Scientist: The target is a TusA-related sulfurtransferase: MADRVLDYSGLKCPYPILKLSAQYPQFKQGEIIEVIGDCPTFEKDIKAWCQKLGKPILNIEKQGNKLKVTIRI

The starting antibody Fv, numbered sequentially along its heavy (H:) and light (L:) chains, is: VH: EVQLVQSGAEVKKPGESLKISCKGSGYTPTNIIIGWVRQMPGKGLEWMGIIHLDIDLIRYSPSFQGQVTISADKSITTAYLQWSSLKASDTAMYYCARARMIENILVVDLWGQGTLVTVSS VL: DIVMTQTPLSSPVTLGQPASISCRSSQSLVDVGGKNALSWLQQRPGQPPRLLIYEASKQDSGVPDRFSGSGAGTDFTLKISRVEAEDVGVYYCMQTYEFPFTFGGGTKVEIK

Structure prediction before any mutation:
Amino acid sequence: MADRVLDYSGLKCPYPILKLSAQYPQFKQGEIIEVIGDCPTFEKDIKAWCQKLGKPILNIEKQGNKLKVTIRI
Amino acid sequence: EVQLVQSGAEVKKPGESLKISCKGSGYTPTNIIIGWVRQMPGKGLEWMGIIHLDIDLIRYSPSFQGQVTISADKSITTAYLQWSSLKASDTAMYYCARARMIENILVVDLWGQGTLVTVSS
Amino acid sequence: DIVMTQTPLSSPVTLGQPASISCRSSQSLVDVGGKNALSWLQQRPGQPPRLLIYEASKQDSGVPDRFSGSGAGTDFTLKISRVEAEDVGVYYCMQTYEFPFTFGGGTKVEIK
Repeated sequence: MADRVLDYSGLKCPYPILKLSAQYPQFKQGEIIEVIGDCPTFEKDIKAWCQKLGKPILNIEKQGNKLKVTIRI
Repeated sequence: EVQLVQSGAEVKKPGESLKISCKGSGYTPTNIIIGWVRQMPGKGLEWMGIIHLDIDLIRYSPSFQGQVTISADKSITTAYLQWSSLKASDTAMYYCARARMIENILVVDLWGQGTLVTVSS
Repeated sequence: DIVMTQTPLSSPVTLGQPASISCRSSQSLVDVGGKNALSWLQQRPGQPPRLLIYEASKQDSGVPDRFSGSGAGTDFTLKISRVEAEDVGVYYCMQTYEFPFTFGGGTKVEIK
């Protein structure tokens, strides 16, 4: 069960990751978030973000042309 | 005072390395993107790449990928542009610029004074 | 990459007369929130660029009222209502809709 759902569908890369980074200070450690995006480098960007900040990806689910990535903060 | 201050002008020979800097001051360096822009003598402006200071997310424009290295030290609010081996064609003015999100759009609202790099035999 | 095309390349203007600069993008710059990711910059001789207009029509702080931006989608205009000597320089449109960000080729405004 996600604590937050962040829908960045329609945003051009790298805007989804920029918006995620801007909201990140509001998240608490241990929160489960779902991040949705559909721009070409979204998956690469979210994986790099998670790796840089040490945040595990719990699931990646394809939803049509969108990708939903579940992350533990 | 909100500003970006760049390192001073450089005169170099082909094959030498170079690292120039862009230090921000007068603002809280959260959710800040720094980009580098080249202006060749008598020419227009071209984006080289960007870096997000908090997460070191780096993107290069295609023509600059592999030609330079962009990096940052967020503890001193400083971004860097680096060449491992300069060419005469790298002679140009190099600007850093700050972008931040305003109403969900990146706005480039602050520019450094420029660093002139001259590469000659 | 989004191509930004500016016209004219040069705009010699009599002091006190208006100047108008056109910028056309190769694709729409309207984001999902209905905002245009288009800025206008001024570069005076020997100086770094300076932000004049963002979101196509919003003036940056400290920019004189004689500078105004208009347009949407793919067609944008910067107007200077009464050109002053300090307005000499090169003007660029720039898109931040998607990376790589791109500039127009520039328009040189000069006093004739």

Colleague: All the structures and outcomes here are computed predictions, with no experimental check.

Scientist: The first design has R to Q at position H:59 and Y to E at position L:97. The arginine forms a salt bridge with target D45, and the tyrosine lies against target K12. Should it bind worse than the start, our reference?

Colleague: No, it is predicted to bind about the same, so the reference stays. H:Q59 hydrogen-bonds to target T41, perhaps offsetting the lost bridge, and L:E97 still meets K12.

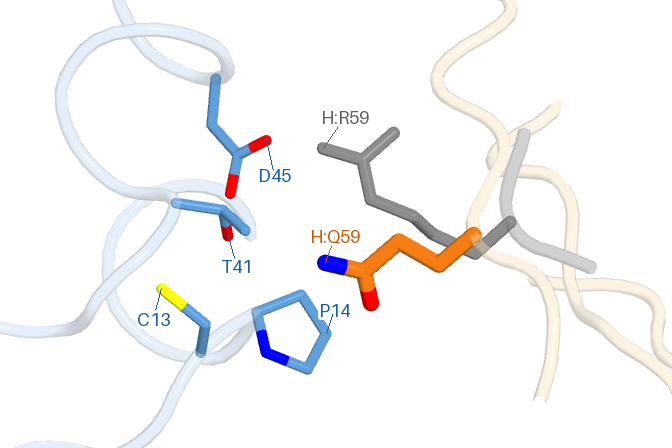
R (gray) to Q (orange) at position H:59, with target C13, P14, T41 and D45 in blue. These views use one predicted model apiece and draw its polar contacts as dashes; the text follows the consensus of the predictions, so the two can differ.

Scientist: Does I to V at position H:105, which grazes target Y15, favour or disfavour binding?

Colleague: It is expected to do neither. Valine also just brushes Y15, so the missing carbon probably contributes little.

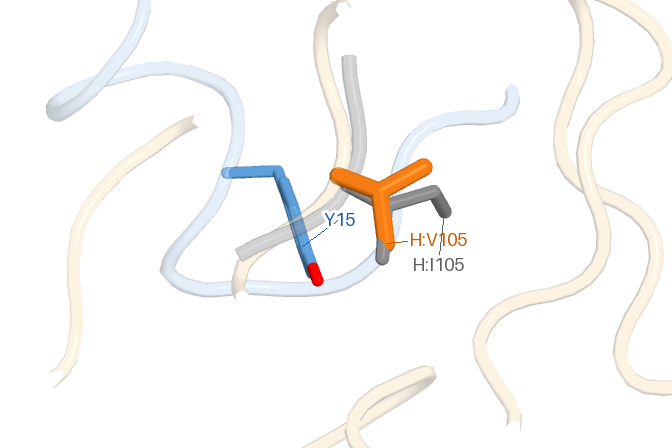
I to V at position H:105, beside target Y15.

Scientist: Rate N to W at position H:31 with E to W at position L:98. The old residues touch target A22 and K12, respectively.

Colleague: Negative for predicted affinity. H:W31 reaches target S21, Y24, P25 and L53, and L:W98 stays on K12, but L:V32 loses target G10 and L:Y97 loses K12. Added bulk or lost charge may unsettle the light chain's hold.

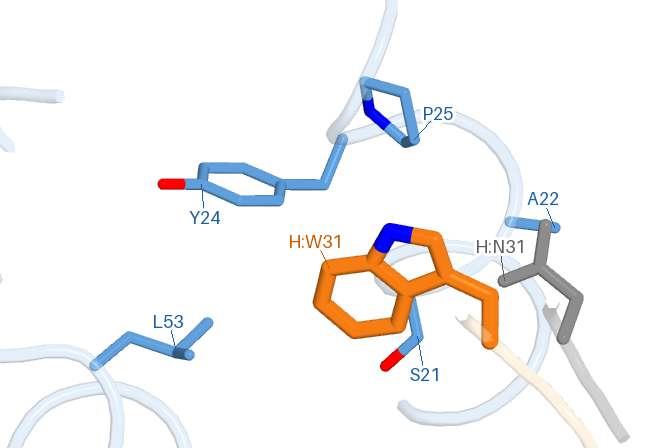
N to W at position H:31, with target S21, A22, Y24, P25 and L53.

Scientist: H:L106 rests on target Y15 and L18, with a backbone hydrogen bond to Y15. Is L to I at position H:106 an improvement or a liability?

Colleague: It improves predicted binding and becomes the reference. Isoleucine keeps those contacts and adds target P14, while H:N31 and L:F99 gain hydrogen bonds to the target backbone at L18 and C13. Branching nearer the backbone may fit these surroundings more snugly.

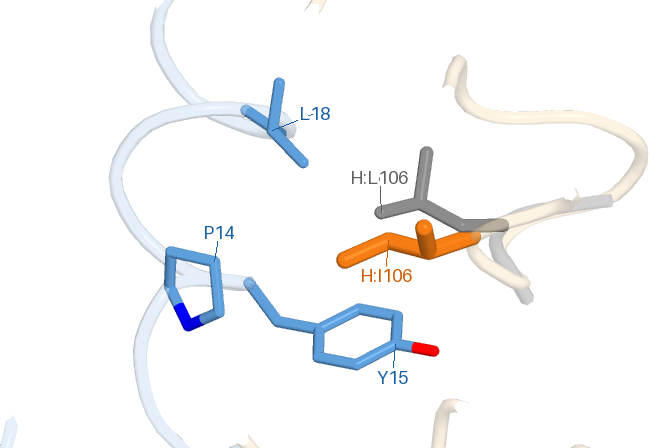
L to I at position H:106, with target P14, Y15 and L18.

Scientist: Should Y to D at position L:97, against target K12, bind worse than the reference?

Colleague: Yes, the prediction is worse, even though aspartate forms a salt bridge with K12. Elsewhere, H:N31 loses target L18. Aspartate may be too short to fill the space as tyrosine or glutamate can.

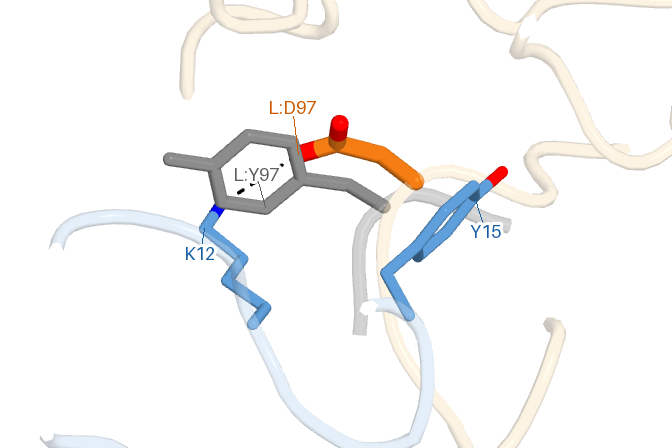
Y to D at position L:97, with target K12 and Y15.

Scientist: Comment on L to N at position H:57, where leucine sits against target D45.

Colleague: It favours binding in the model and is carried forward. Asparagine hydrogen-bonds to D45, and H:R59 gains contact with target P14. An amide is probably a better neighbour for a carboxylate than a greasy side chain is.

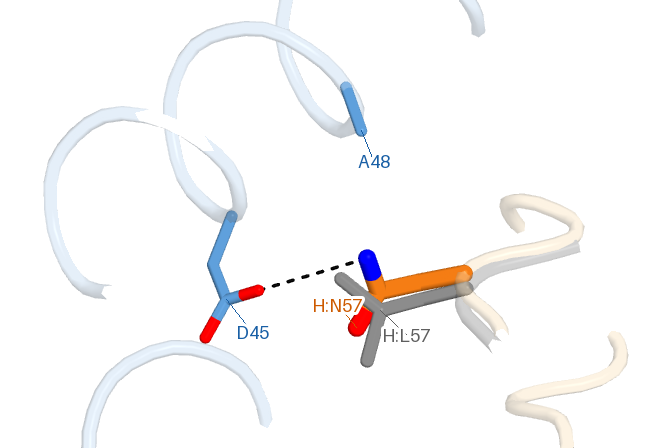
L to N at position H:57, with target D45 and A48.

Scientist: How do you rate P to S at position H:29 with M to F at position H:101? The proline has no lasting target contact, and the methionine covers target Y15 and L18.

Colleague: Negative, by prediction. Serine makes no lasting contact either, while H:F101 meets target Y15 and K19 but leaves L18, as does H:N31. A rigid ring may fit poorly, though removing proline could also loosen its loop.

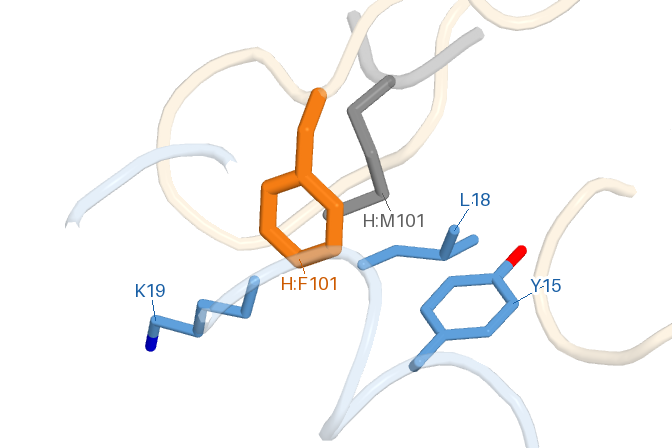
M to F at position H:101, with target Y15, L18 and K19.

Scientist: L:F99 shares a backbone-to-backbone hydrogen bond with target C13. Does F to L at position L:99 help, or is it a liability?

Colleague: It's a predicted liability. Leucine touches target P14, but the C13 bond goes and H:R59 loses P14. The aromatic ring may help seat this binder loop.

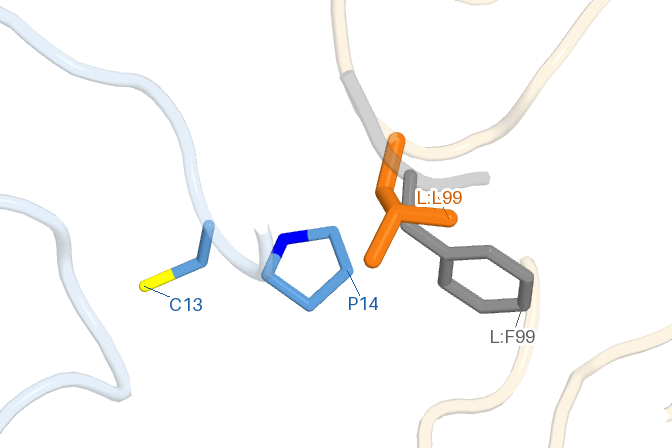
F to L at position L:99, with target C13 and P14.

Scientist: Should H to Y at position H:52, which leans on target L18, weaken binding?

Colleague: Yes, it is expected to bind far worse than the reference. Tyrosine keeps L18 and hydrogen-bonds to target S21, but H:N31 loses L18 and H:R59 loses target P14. The larger ring may displace its neighbours.

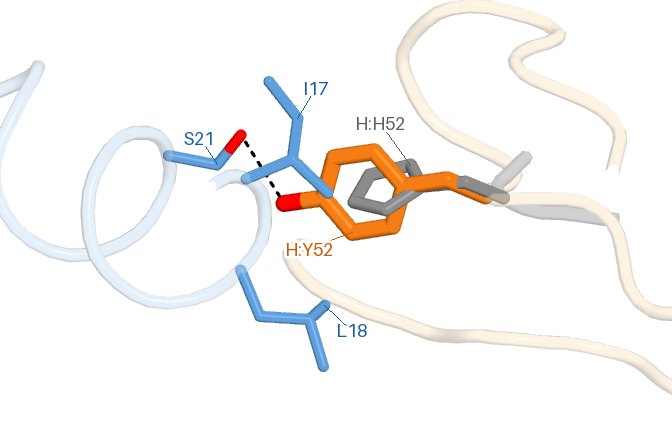
H to Y at position H:52, with target I17, L18 and S21.

Scientist: Comment on I to L at position H:106 with F to L at position L:101. The isoleucine touches target P14, Y15 and L18, and the phenylalanine has no persistent target contact.

Colleague: The pair favours predicted binding and gives the new reference. H:L106 keeps only its packing against Y15, which L:L101 skims. H:N31 moves from L18 to target S21, H:H52 also reaches S21, and H:R59 adds target C13. Since this reverses an earlier helpful edit, the smaller L:101 may let the chains settle differently, but neither edit is tested alone here.

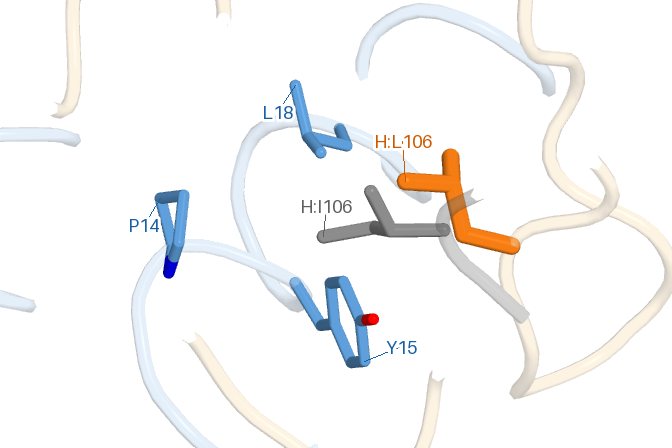
I to L at position H:106, with target P14, Y15 and L18.

Scientist: Rate M to L at position H:101 with F to S at position L:99. The methionine spans target Y15, L18 and K19, and the phenylalanine now covers target P14 and Y15.

Colleague: Negative for computed affinity. Leucine keeps methionine's partners, whereas serine only grazes target C13 and P14. Losing the ring's packing is a plausible cause, though the effects can't be separated.

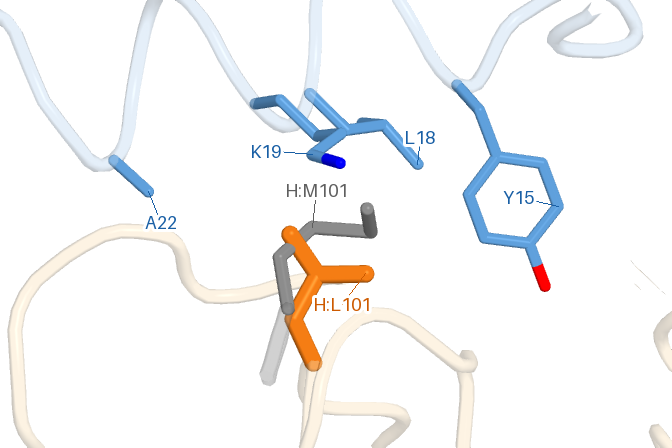
M to L at position H:101, with target Y15, L18, K19 and A22.

Scientist: Is E to N at position L:98, alongside target K12, an improvement or a liability?

Colleague: A large liability in the prediction. Asparagine still touches K12, but the binder shifts, and H:D56 loses its salt bridge with target K52. A negative charge near K12 may help orient the whole antibody.

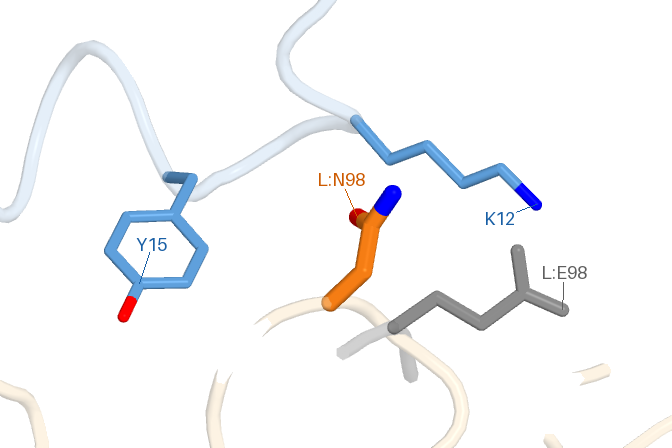
E to N at position L:98, with target K12 and Y15.

Scientist: Should L to F at position H:106, resting on target Y15, bind worse?

Colleague: No, it is modelled as about the same, so leucine stays. Phenylalanine touches both Y15 and target L18, suggesting room for a ring but little gain from one.

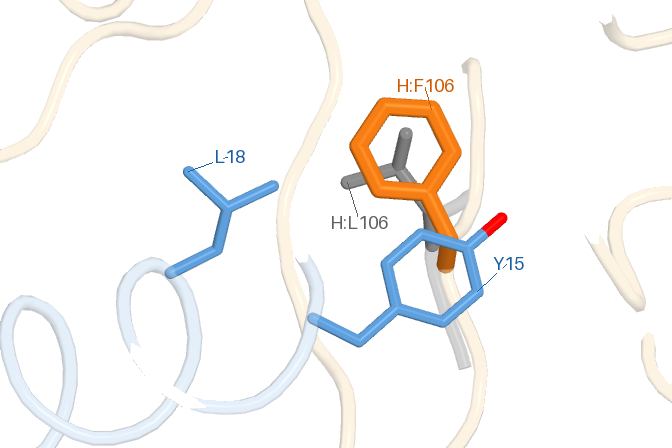
L to F at position H:106, with target Y15 and L18.

Scientist: Comment on I to F at position H:33 with R to L at position H:59. The isoleucine contacts target L18. The arginine lies along target C13 and P14, hydrogen-bonds to T41 and pairs with D45.

Colleague: Together they strongly disfavour predicted binding. H:F33 still meets L18, but H:H52 loses it, and H:L59 keeps only P14. Crowding at L18 and the loss of both polar links could each contribute.

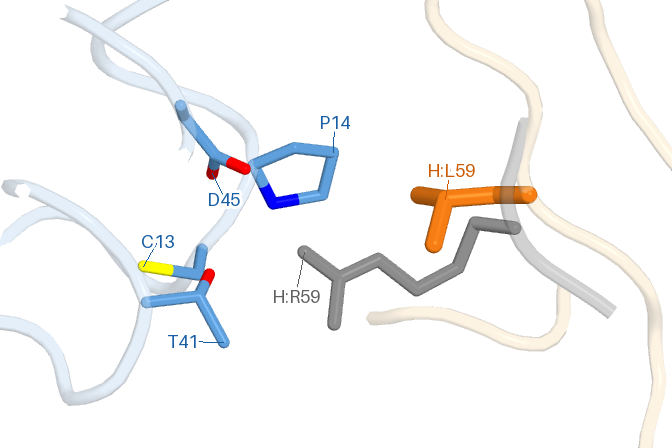
R to L at position H:59, with target C13, P14, T41 and D45.

Scientist: Rate D to Y at position H:54, which has only glancing contact with target K52.

Colleague: Null for expected affinity, so it isn't kept. Tyrosine settles against target L53, and the contacts don't explain why that brings no gain.

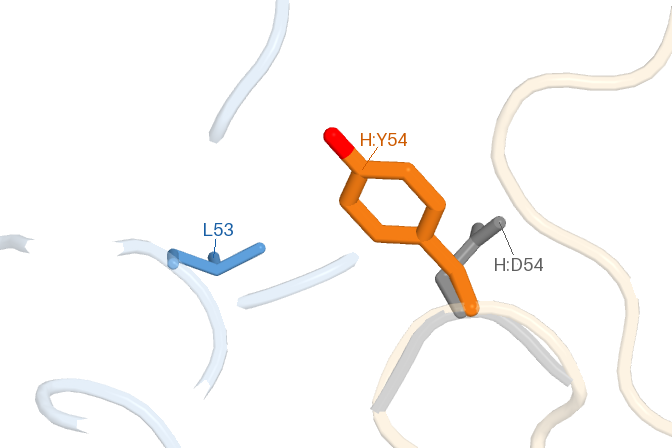
D to Y at position H:54, with target L53.

Scientist: Take Y to F at position L:97, against target K12, with L to F at position L:101, skimming target Y15. Improvement or liability?

Colleague: A liability, as modelled. L:F97 keeps K12, L:F101 has no stable target contact, and H:N31 and H:H52 lose target S21. That fits the idea that leucine at L:101 helps seat the chains, though the missing hydroxyl at L:97 may also matter.

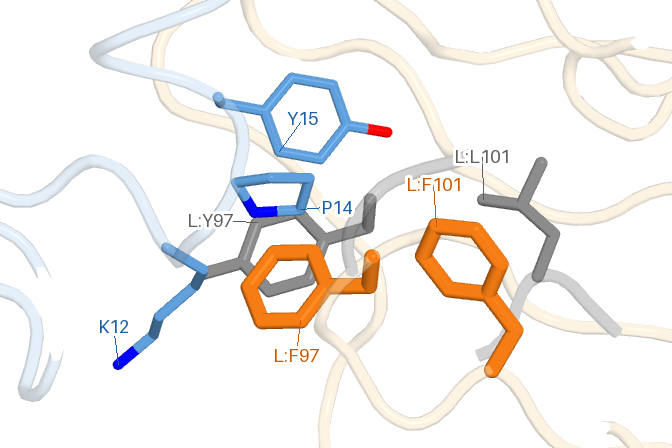
Y to F at position L:97 and L to F at position L:101, with target K12, P14 and Y15.

Scientist: Which design is best overall?

Colleague: The one differing from the start by L to N at position H:57 and F to L at position L:101. It is predicted to bind far better than the start, with a confidently modelled interface: VH: EVQLVQSGAEVKKPGESLKISCKGSGYTPTNIIIGWVRQMPGKGLEWMGIIHLDIDNIRYSPSFQGQVTISADKSITTAYLQWSSLKASDTAMYYCARARMIENILVVDLWGQGTLVTVSS VL: DIVMTQTPLSSPVTLGQPASISCRSSQSLVDVGGKNALSWLQQRPGQPPRLLIYEASKQDSGVPDRFSGSGAGTDFTLKISRVEAEDVGVYYCMQTYEFPLTFGGGTKVEIK

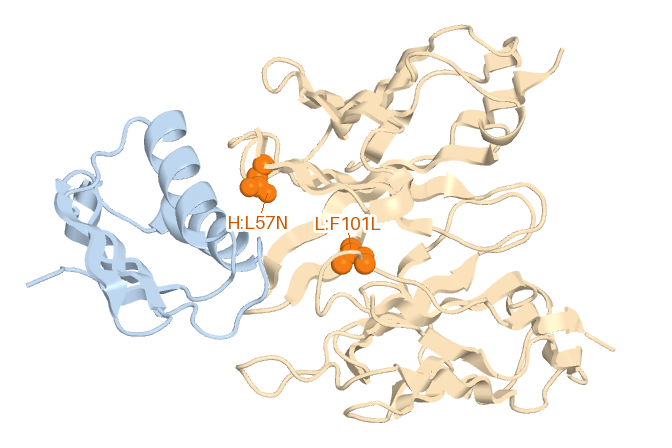
The final complex, with the target pale blue, the binder pale orange and side chains that differ from the start as orange spheres.

Scientist: What does this target want from a binder?

Colleague: The predictions favour hydrophobic cover for target P14, Y15 and L18, supplied by H:I33, H:M101, an aromatic L:F99 and a nonpolar H:106, whose best shape seems to depend on its neighbours. They prefer histidine to tyrosine at H:52, and probably leucine to phenylalanine at L:101, though that rests on paired edits.

Around this core they favour polar partners: H:N57 and H:R59 at target D45, and an acidic L:E98 beside L:Y97 at target K12. The best design also retains H:D56 at target K52 and H:I55 on target I17 and W49, both untested by edits.

They argue against removing the charge at L:98, shortening L:97 to aspartate or shrinking L:99. Paired edits also cast doubt on bulky rings at H:31, H:33 and H:101, and on a nonpolar H:59. An added contact is no guarantee of better predicted binding, especially when others are lost around it.